Interviewer: The target, an HxlR family transcriptional regulator from Pseudomonadota, is: MTPSHNRQGPNCTAFTRELLSRVGDKWSILIVAHLAEGPMRFNTLKRTIGQISQRMLTLTLKSLEKDGLVSRTMFPTIPPRVDYELTPLGHTLMGPVMGLINWSHEHQDEVETARRGDVERAGTSDRDRGVVRT

The starting design, a 90-residue minibinder, is: SEEERRKNLKIFKKAISIFQKIKGLKGYEIEPVKTSPREAEFYSEGEKYLPSLVGDIVYIYHVDEENPDDFTLLMKFLVSKEGNLKRLPL

Predicted structure:
């Protein structure tokens, strides 16, 4: 039986760390998840994700495009129409992305219960001091 | 195609030259749009423009920094079979 060591976790190369910093944020994850449903225009994507600024959406899409995960297709209409969609490489991220999203749905109650337990331990000595409610 | 992209880039450079003279702009950088041989990105004096070829007409748009898919038409040109340009009214 191989002894267990206090190693670093999974092998995280410099490339892996750089990639996770670029695509591991919530905006990148949400963009990938929404584009999995099909091509979208900028304003549709912004509206559907919600609470993302135009600047942040622009920067994140450019980063995903640079990494080959999203493609930007311009159609020569008047004025031009632009669609964003996942590349084949971008689609390979769907497993990991949906894994995180599904995990959050499946374990929401467990996380909330743990949060309430922590608040209850921290609050048992303070609750008797007249908690104000609106 | 690559041939179409190269041909269109020549047309765009002609249109940009005329546009710059009319607007009094100096210097520019131009970059192709990877997914569309009928568009390019043109930068001059801190502003972004997009020449676009539809049929026989080159359109020059201003592109908003805060919404890069928001296009304002500034100028258009008819392209002859020989690749010569004639400015059209908006």
């Amino acid at each position: 039986m191989t002894p267990s060591h206090n190693r670093q976790g999974p092998n995280c190369t410099a490339f892996t760390r750089e990639l996770l910093s670029r695509v591991g944020d919530k905006w990148s994850i949400l963009i990938v998840a929404h584009l999995a449903e099909g091509p979208m225009r900028f304003n549709t994507l912004k509206r559907t994700i919600g609470q993302i600024s135009q600047r942040m959406l622009t920067l994140t899409l450019k980063s995903l495009e640079k990494d080959g995960l999203v493609s930007r297709t311009m159609f020569p209409t008047i004025p031009p129409r632009v669609d964003y969609e996942l590349t084949p490489l971008g689609h390979t991220l769907m497993g990991p992305v949906m894994g995180l999203i599904n995990w959050s749905h499946e374990h929401q109650d467990e996380v909330e219960t743990a949060r309430r337990g922590d608040v209850e331990r921290a609050g048992t000595s303070d609750r008797d001091r007249g908690v104000v409610r609106t | 195609s690559e041939e179409e992209r190269r041909k269109n880039l020549k047309i765009f450079k002609k249109a940009i030259s005329i546009f710059q003279k009319i607007k009094g702009l100096k210097g520019y950088e131009i970059e192709p749009v990877k997914t569309s041989p009928r568009e390019a990105e043109f930068y001059s004096e801190g502003e972004k423009y997009l020449p676009s070829l539809v049929g026989d007409i080159v359109y020059i748009y201003h592109v908003d920094e805060e919404n890069p898919d928001d296009f304002t038409l500034l100028m258009k040109f008819l392209v002859s079979k020989e690749g010569n340009l004639k400015r059209l009214p908006l």

What is the site like?

Designer: The target's R72 to Y84 form two strands and a proline-rich loop, alongside R41, F42, N43, Q54, R55 and T58. All structures and binding changes here are computed, not measured.

Interviewer: Take D to E at position 69 of the binder.

Designer: The starting design has no reliable placement, so this loop aspartate has no known partners. Predicted binding is about unchanged, and the parent sequence stays. E69 does form a salt bridge with the target's R41 and hydrogen bonds to F42's backbone and N43.

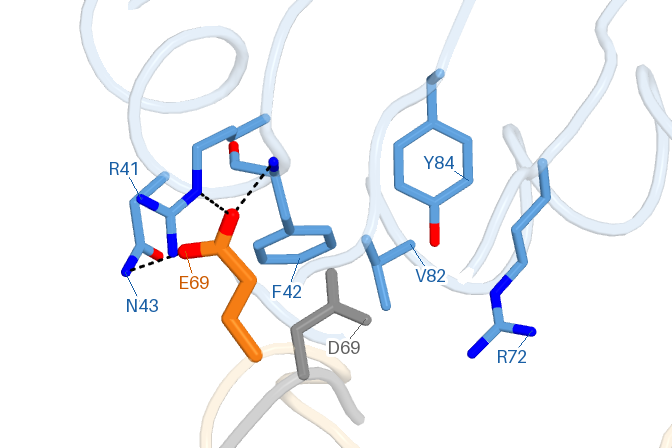
D to E at position 69 near target R41, F42 and N43, with the old side chain gray, the new orange and target residues blue. Throughout, dashed lines are the polar contacts of just the one model drawn; the discussion ignores those that don't recur across predictions.

Interviewer: What about L to R at position 50, Y to H at 59 and F to Y at 71?

Designer: These strand residues have no established contacts. The variant is predicted to weaken binding, and without a credible pose the cause is unclear.

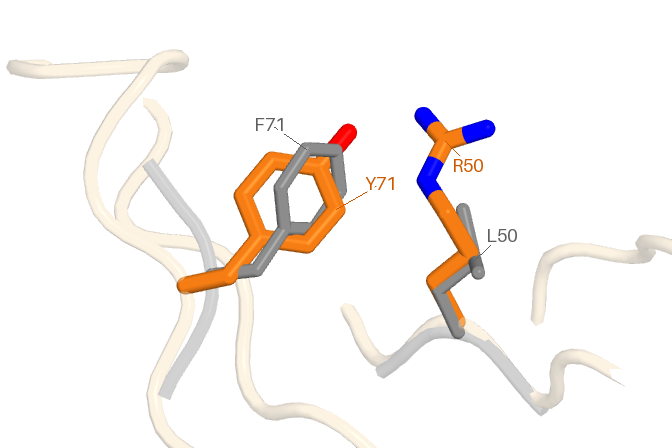
L to R at position 50 and F to Y at 71, old binder overlaid on the new pose, with no target residue near enough to draw.

Interviewer: And E to L at position 41?

Designer: This strand glutamate's partners are also unknown. The score hardly moves, and the placement stays uncertain.

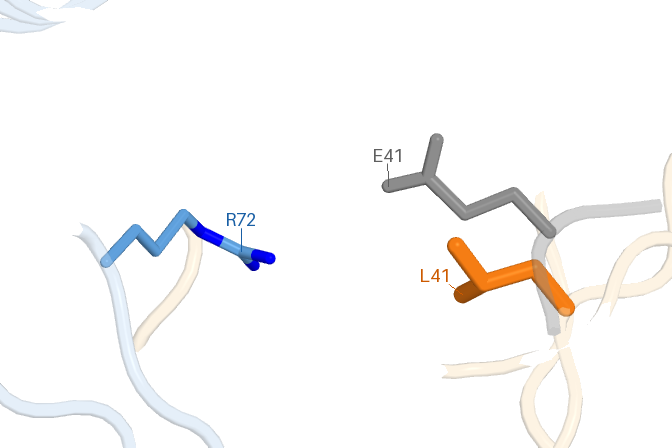
E to L at position 41, with target R72.

Interviewer: Suppose N to R at position 67, D to L at 69 and F to M at 71?

Designer: None has dependable contacts beforehand. Together they are inferior by the score, with no trustworthy pose to explain why.

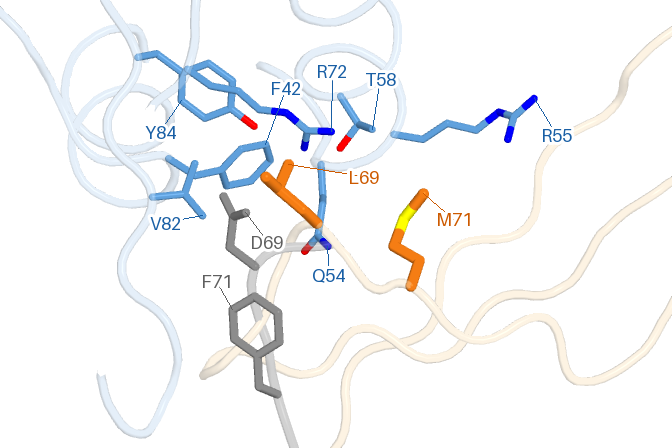
D to L at position 69 and F to M at 71, with target F42, R72 and V82.

Interviewer: D to P at position 69?

Designer: Replacing the still unplaced aspartate is predicted to diminish binding. The pose remains unresolved, though proline may constrain the loop unfavorably.

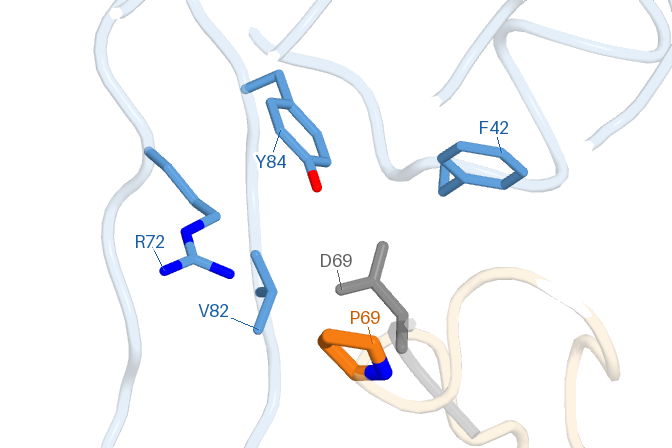
D to P at position 69, with target F42, V82 and Y84.

Interviewer: How about P to E at position 68?

Designer: This loop proline has no defined partner. Predicted binding holds level, although E68 makes salt bridges with the target's K62 and R72.

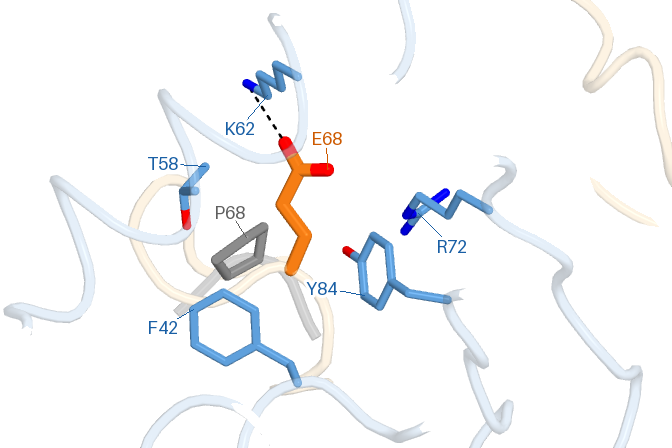
P to E at position 68, with target K62 and R72.

Interviewer: What does E to M at position 39 do?

Designer: The old glutamate, in a loop, has no assignable contacts. The replacement is predicted to boost binding greatly and enters the parent sequence. M39 lies against the target's M74, F75 and P76, a greasy patch that probably suits a nonpolar chain better than a charge.

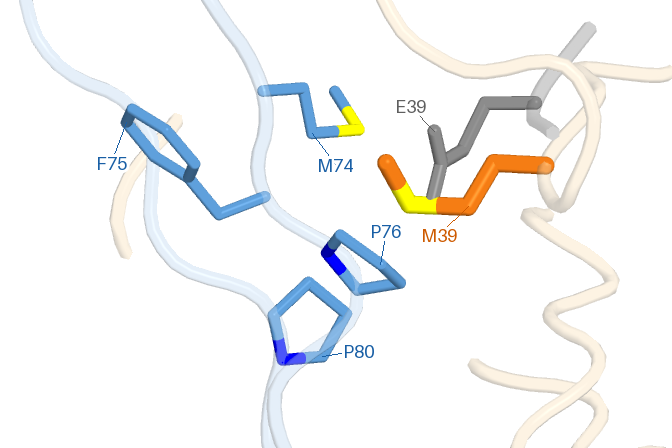
E to M at position 39, with target M74, F75 and P76.

Interviewer: Now P to L at position 32, M to A at 39 and P to E at 68?

Designer: Strand residue P32 has no lasting contact, M39 covers that patch, and P68 rests on the target's F42. The variant is far inferior by the score. A39 only grazes M74 and P76, while E68 trades F42 for a salt bridge with R72. Lost nonpolar packing is plausible, but no replacement is isolated.

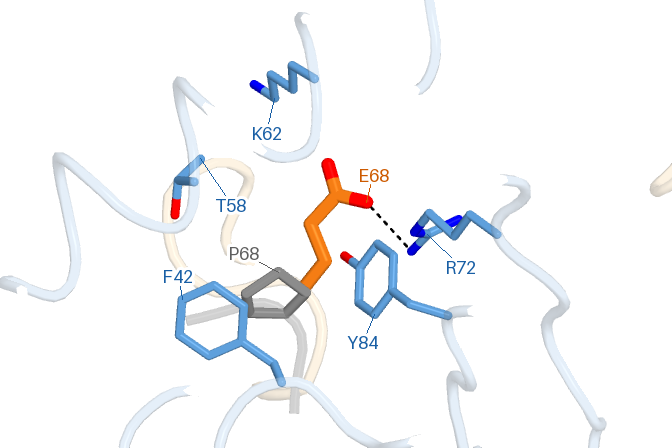
P to E at position 68, with target F42 and R72.

Interviewer: T to N at position 35?

Designer: This loop threonine touches the target's T73 and hydrogen bonds to M74's backbone. Predicted binding is much the same. N35 keeps neither contact, suggesting they are dispensable.

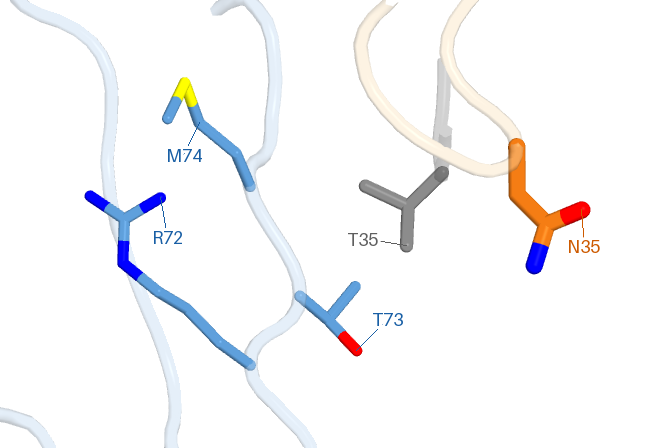
T to N at position 35, with target T73 and M74.

Interviewer: And Y to D at position 59 with P to D at 68?

Designer: Y59 leans on the target's I78, and P68 on F42. The pair leaves the score about even. D59 loses its contact, while D68 gains a salt bridge to R72 and a hydrogen bond to Y84, so gains and losses may cancel.

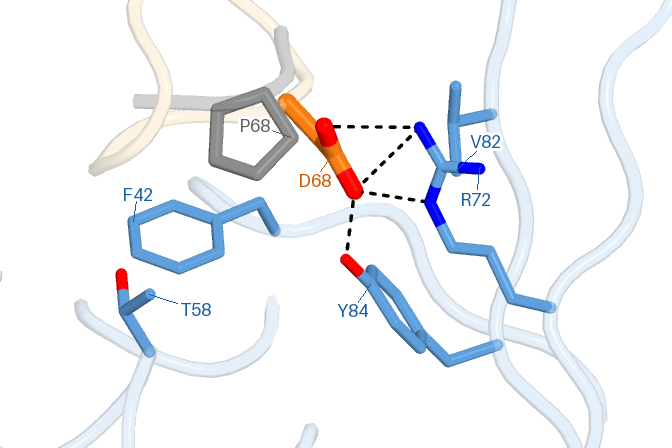
P to D at position 68, with target R72, V82 and Y84.

Interviewer: Consider T to S at position 35 with R to Q at 38.

Designer: T35 holds the target's T73 and M74, while loop residue R38 just brushes P76. The variant is predicted to strengthen binding and becomes the parent sequence. S35 preserves threonine's contacts, and Q38 settles onto P76. That closer fit may help, though the credit is shared.

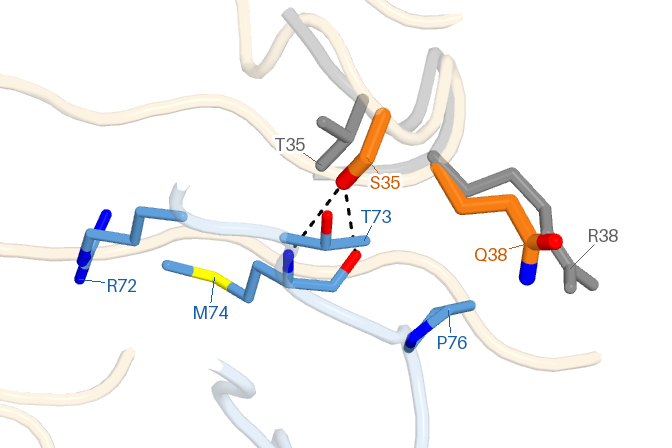
T to S at position 35 and R to Q at 38, with target T73, M74 and P76.

Interviewer: E to I at position 4 and E to Y at 41?

Designer: Helix residue E4 has no steady partner, and E41 forms a salt bridge with the target's R72. No real change in binding is predicted. I4 stays uninvolved, while Y41 hydrogen bonds to R72 and meets M74, perhaps offsetting the lost charge pair.

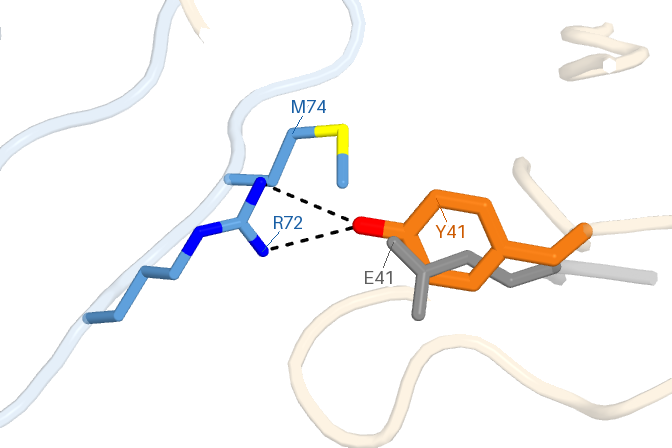
E to Y at position 41, with target R72 and M74.

Interviewer: What if E to Y at position 41 accompanies F to L at 71?

Designer: E41 pairs with the target's R72, and F71 touches P80 and V82. This variant roughly ties with the parent sequence. Y41 behaves as before, and the smaller L71 retains only P80, while the binder's M39 also reaches P80.

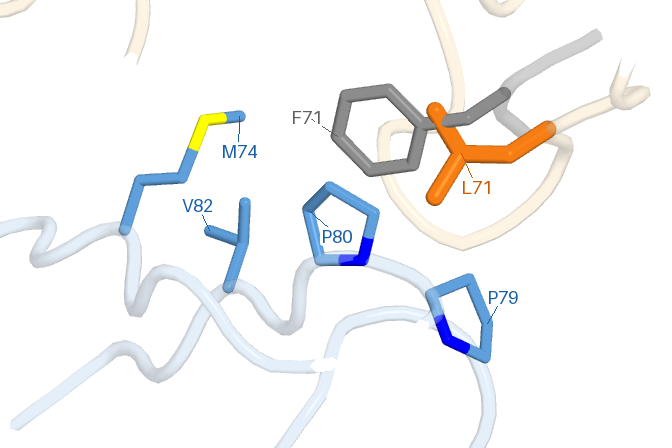
F to L at position 71, with target P80 and V82.

Interviewer: And those two plus V to A at position 63?

Designer: E41 and F71 start with the same partners, and strand residue V63 has no persistent target contact. The trio is superior by the score, and all three join the parent sequence. Y41 and L71 repeat their contacts, and the binder's L50 gains the target's P80. Only A63 distinguishes this from the previous variant, yet it has no steady contact either, so its effect may be indirect, through the binder's own packing.

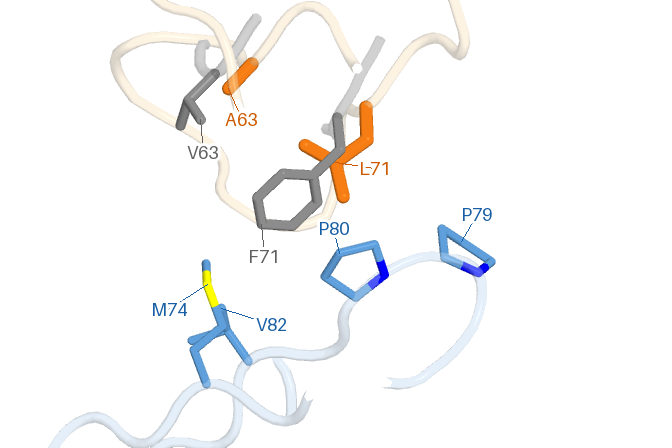
F to L at position 71 and V to A at 63, with target P79, P80 and V82.

Interviewer: Y to V at position 41, S to Q at 52 and N to Q at 67?

Designer: Y41 engages the target's R72 and M74, strand residue S52 skims P80, and N67 touches F42 and hydrogen bonds to N43. The variant is predicted to weaken binding sharply. Q52 adds hydrogen bonds to the target's loop backbone and Q67 keeps asparagine's partners, but V41 loses both of tyrosine's. Valine's short reach is one possible cause.

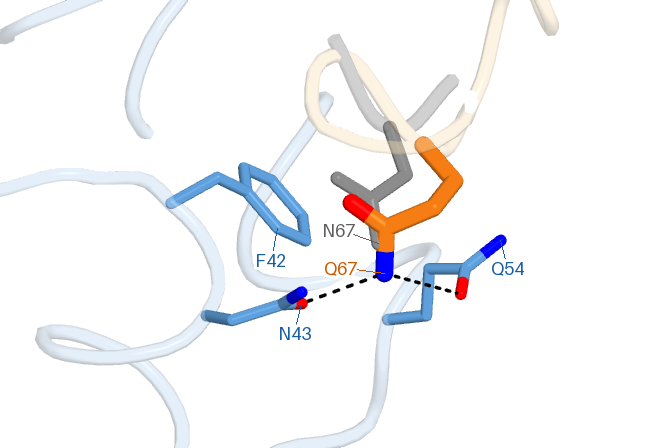
N to Q at position 67, with target F42, N43 and Q54.

Interviewer: M to L at position 39 with N to D at 67?

Designer: M39 spans the target's M74, F75, P76 and P80, and N67 meets F42 and N43. This pair is predicted to diminish binding. Both keep their contacts, but the binder's D69 loses its hold on R41, F42 and N43, perhaps because a nearby negative charge unsettles the loop.

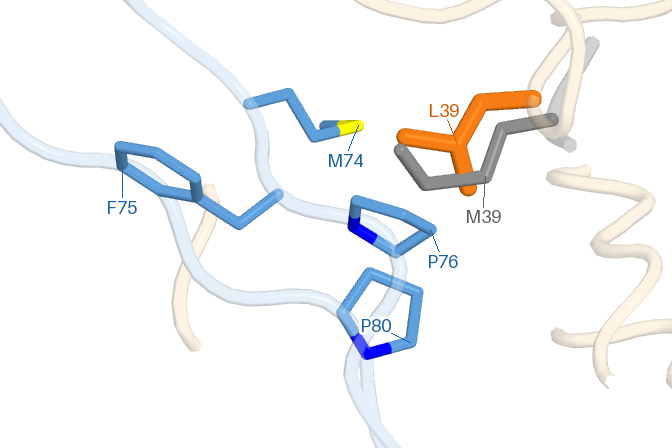
M to L at position 39, with target M74, F75, P76 and P80.

Interviewer: P to E at position 68, L to Y at 71 and V to L at 79?

Designer: P68 nestles against the target's F42, V82 and Y84, L71 touches P80, and strand residue V79 has no stable partner. By the score, the variant is much inferior. E68 gains a salt bridge with R72 but loses V82. Y71 reaches M74 and V82, while the binder's Y41 loses M74 and L50 loses P80. Crowding is possible, but the three effects cannot be separated.

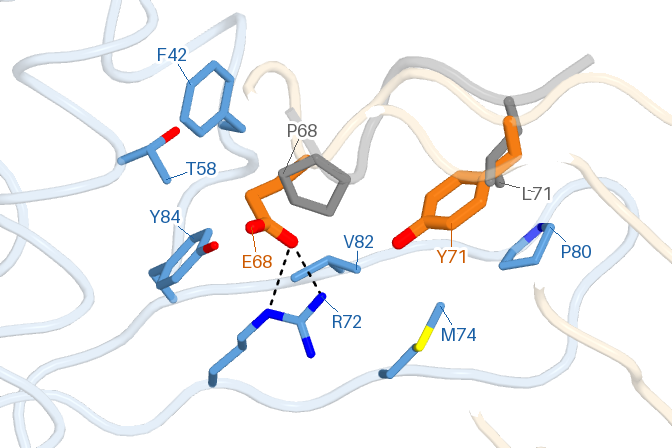
P to E at position 68 and L to Y at 71, with target R72, M74, P80 and V82.

Interviewer: And M to L at position 39 alone?

Designer: M39 covers the target's M74, F75, P76 and P80. Predicted binding is essentially unchanged. Leucine covers the same four, which points to D67 as the likelier liability in the earlier pair.

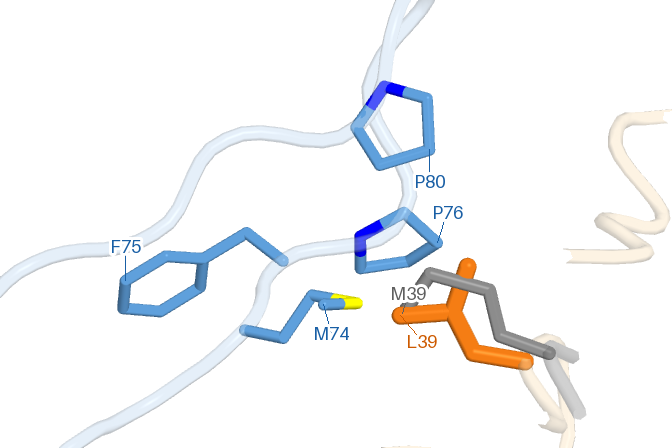
M to L at position 39 alone, with target M74, F75, P76 and P80.

Interviewer: Which design comes out best?

Designer: The one carrying S35, Q38, M39, Y41, A63 and L71. It has a confidently modelled interface and is predicted to bind far more strongly than the start.

Its sequence is: SEEERRKNLKIFKKAISIFQKIKGLKGYEIEPVKSSPQMAYFYSEGEKYLPSLVGDIVYIYHADEENPDDLTLLMKFLVSKEGNLKRLPL

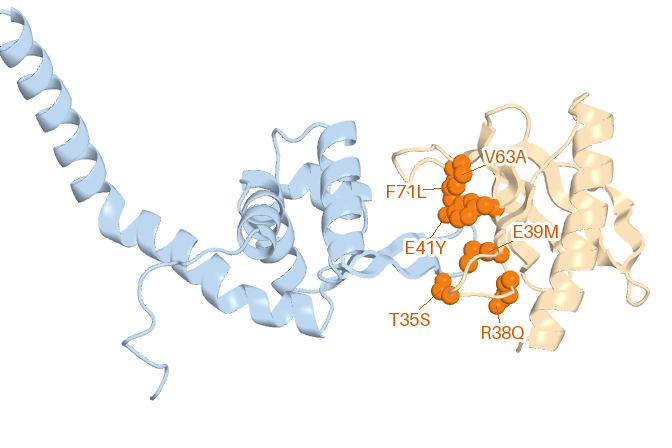
The final complex, target pale blue and binder pale orange, with side chains that differ from the start as orange spheres.

Interviewer: So what does this target want from a binder?

Designer: Chiefly, the predictions favor nonpolar cover for its M74 to P80 stretch. Methionine or leucine at binder position 39 is central, with V33, L50, V54, Y59, Y61 and L71 extending the cover and S35 and Q38 at its edge. Position 41 suits a side chain that reaches the target's R72, as tyrosine or glutamate does.

The binder's loop from 66 to 69 holds a second patch. E66 meets the target's Q54, R55 and T58, neutral N67 bonds to N43, P68 fits against F42, V82 and Y84, and acidic D69 pairs with R41.

The predictions argue against glutamate at 39 and proline at 69, and more tentatively against aspartate at 67, alanine at 39, valine at 41 and tyrosine at 71. Extra salt bridges from position 68 bring no predicted gain.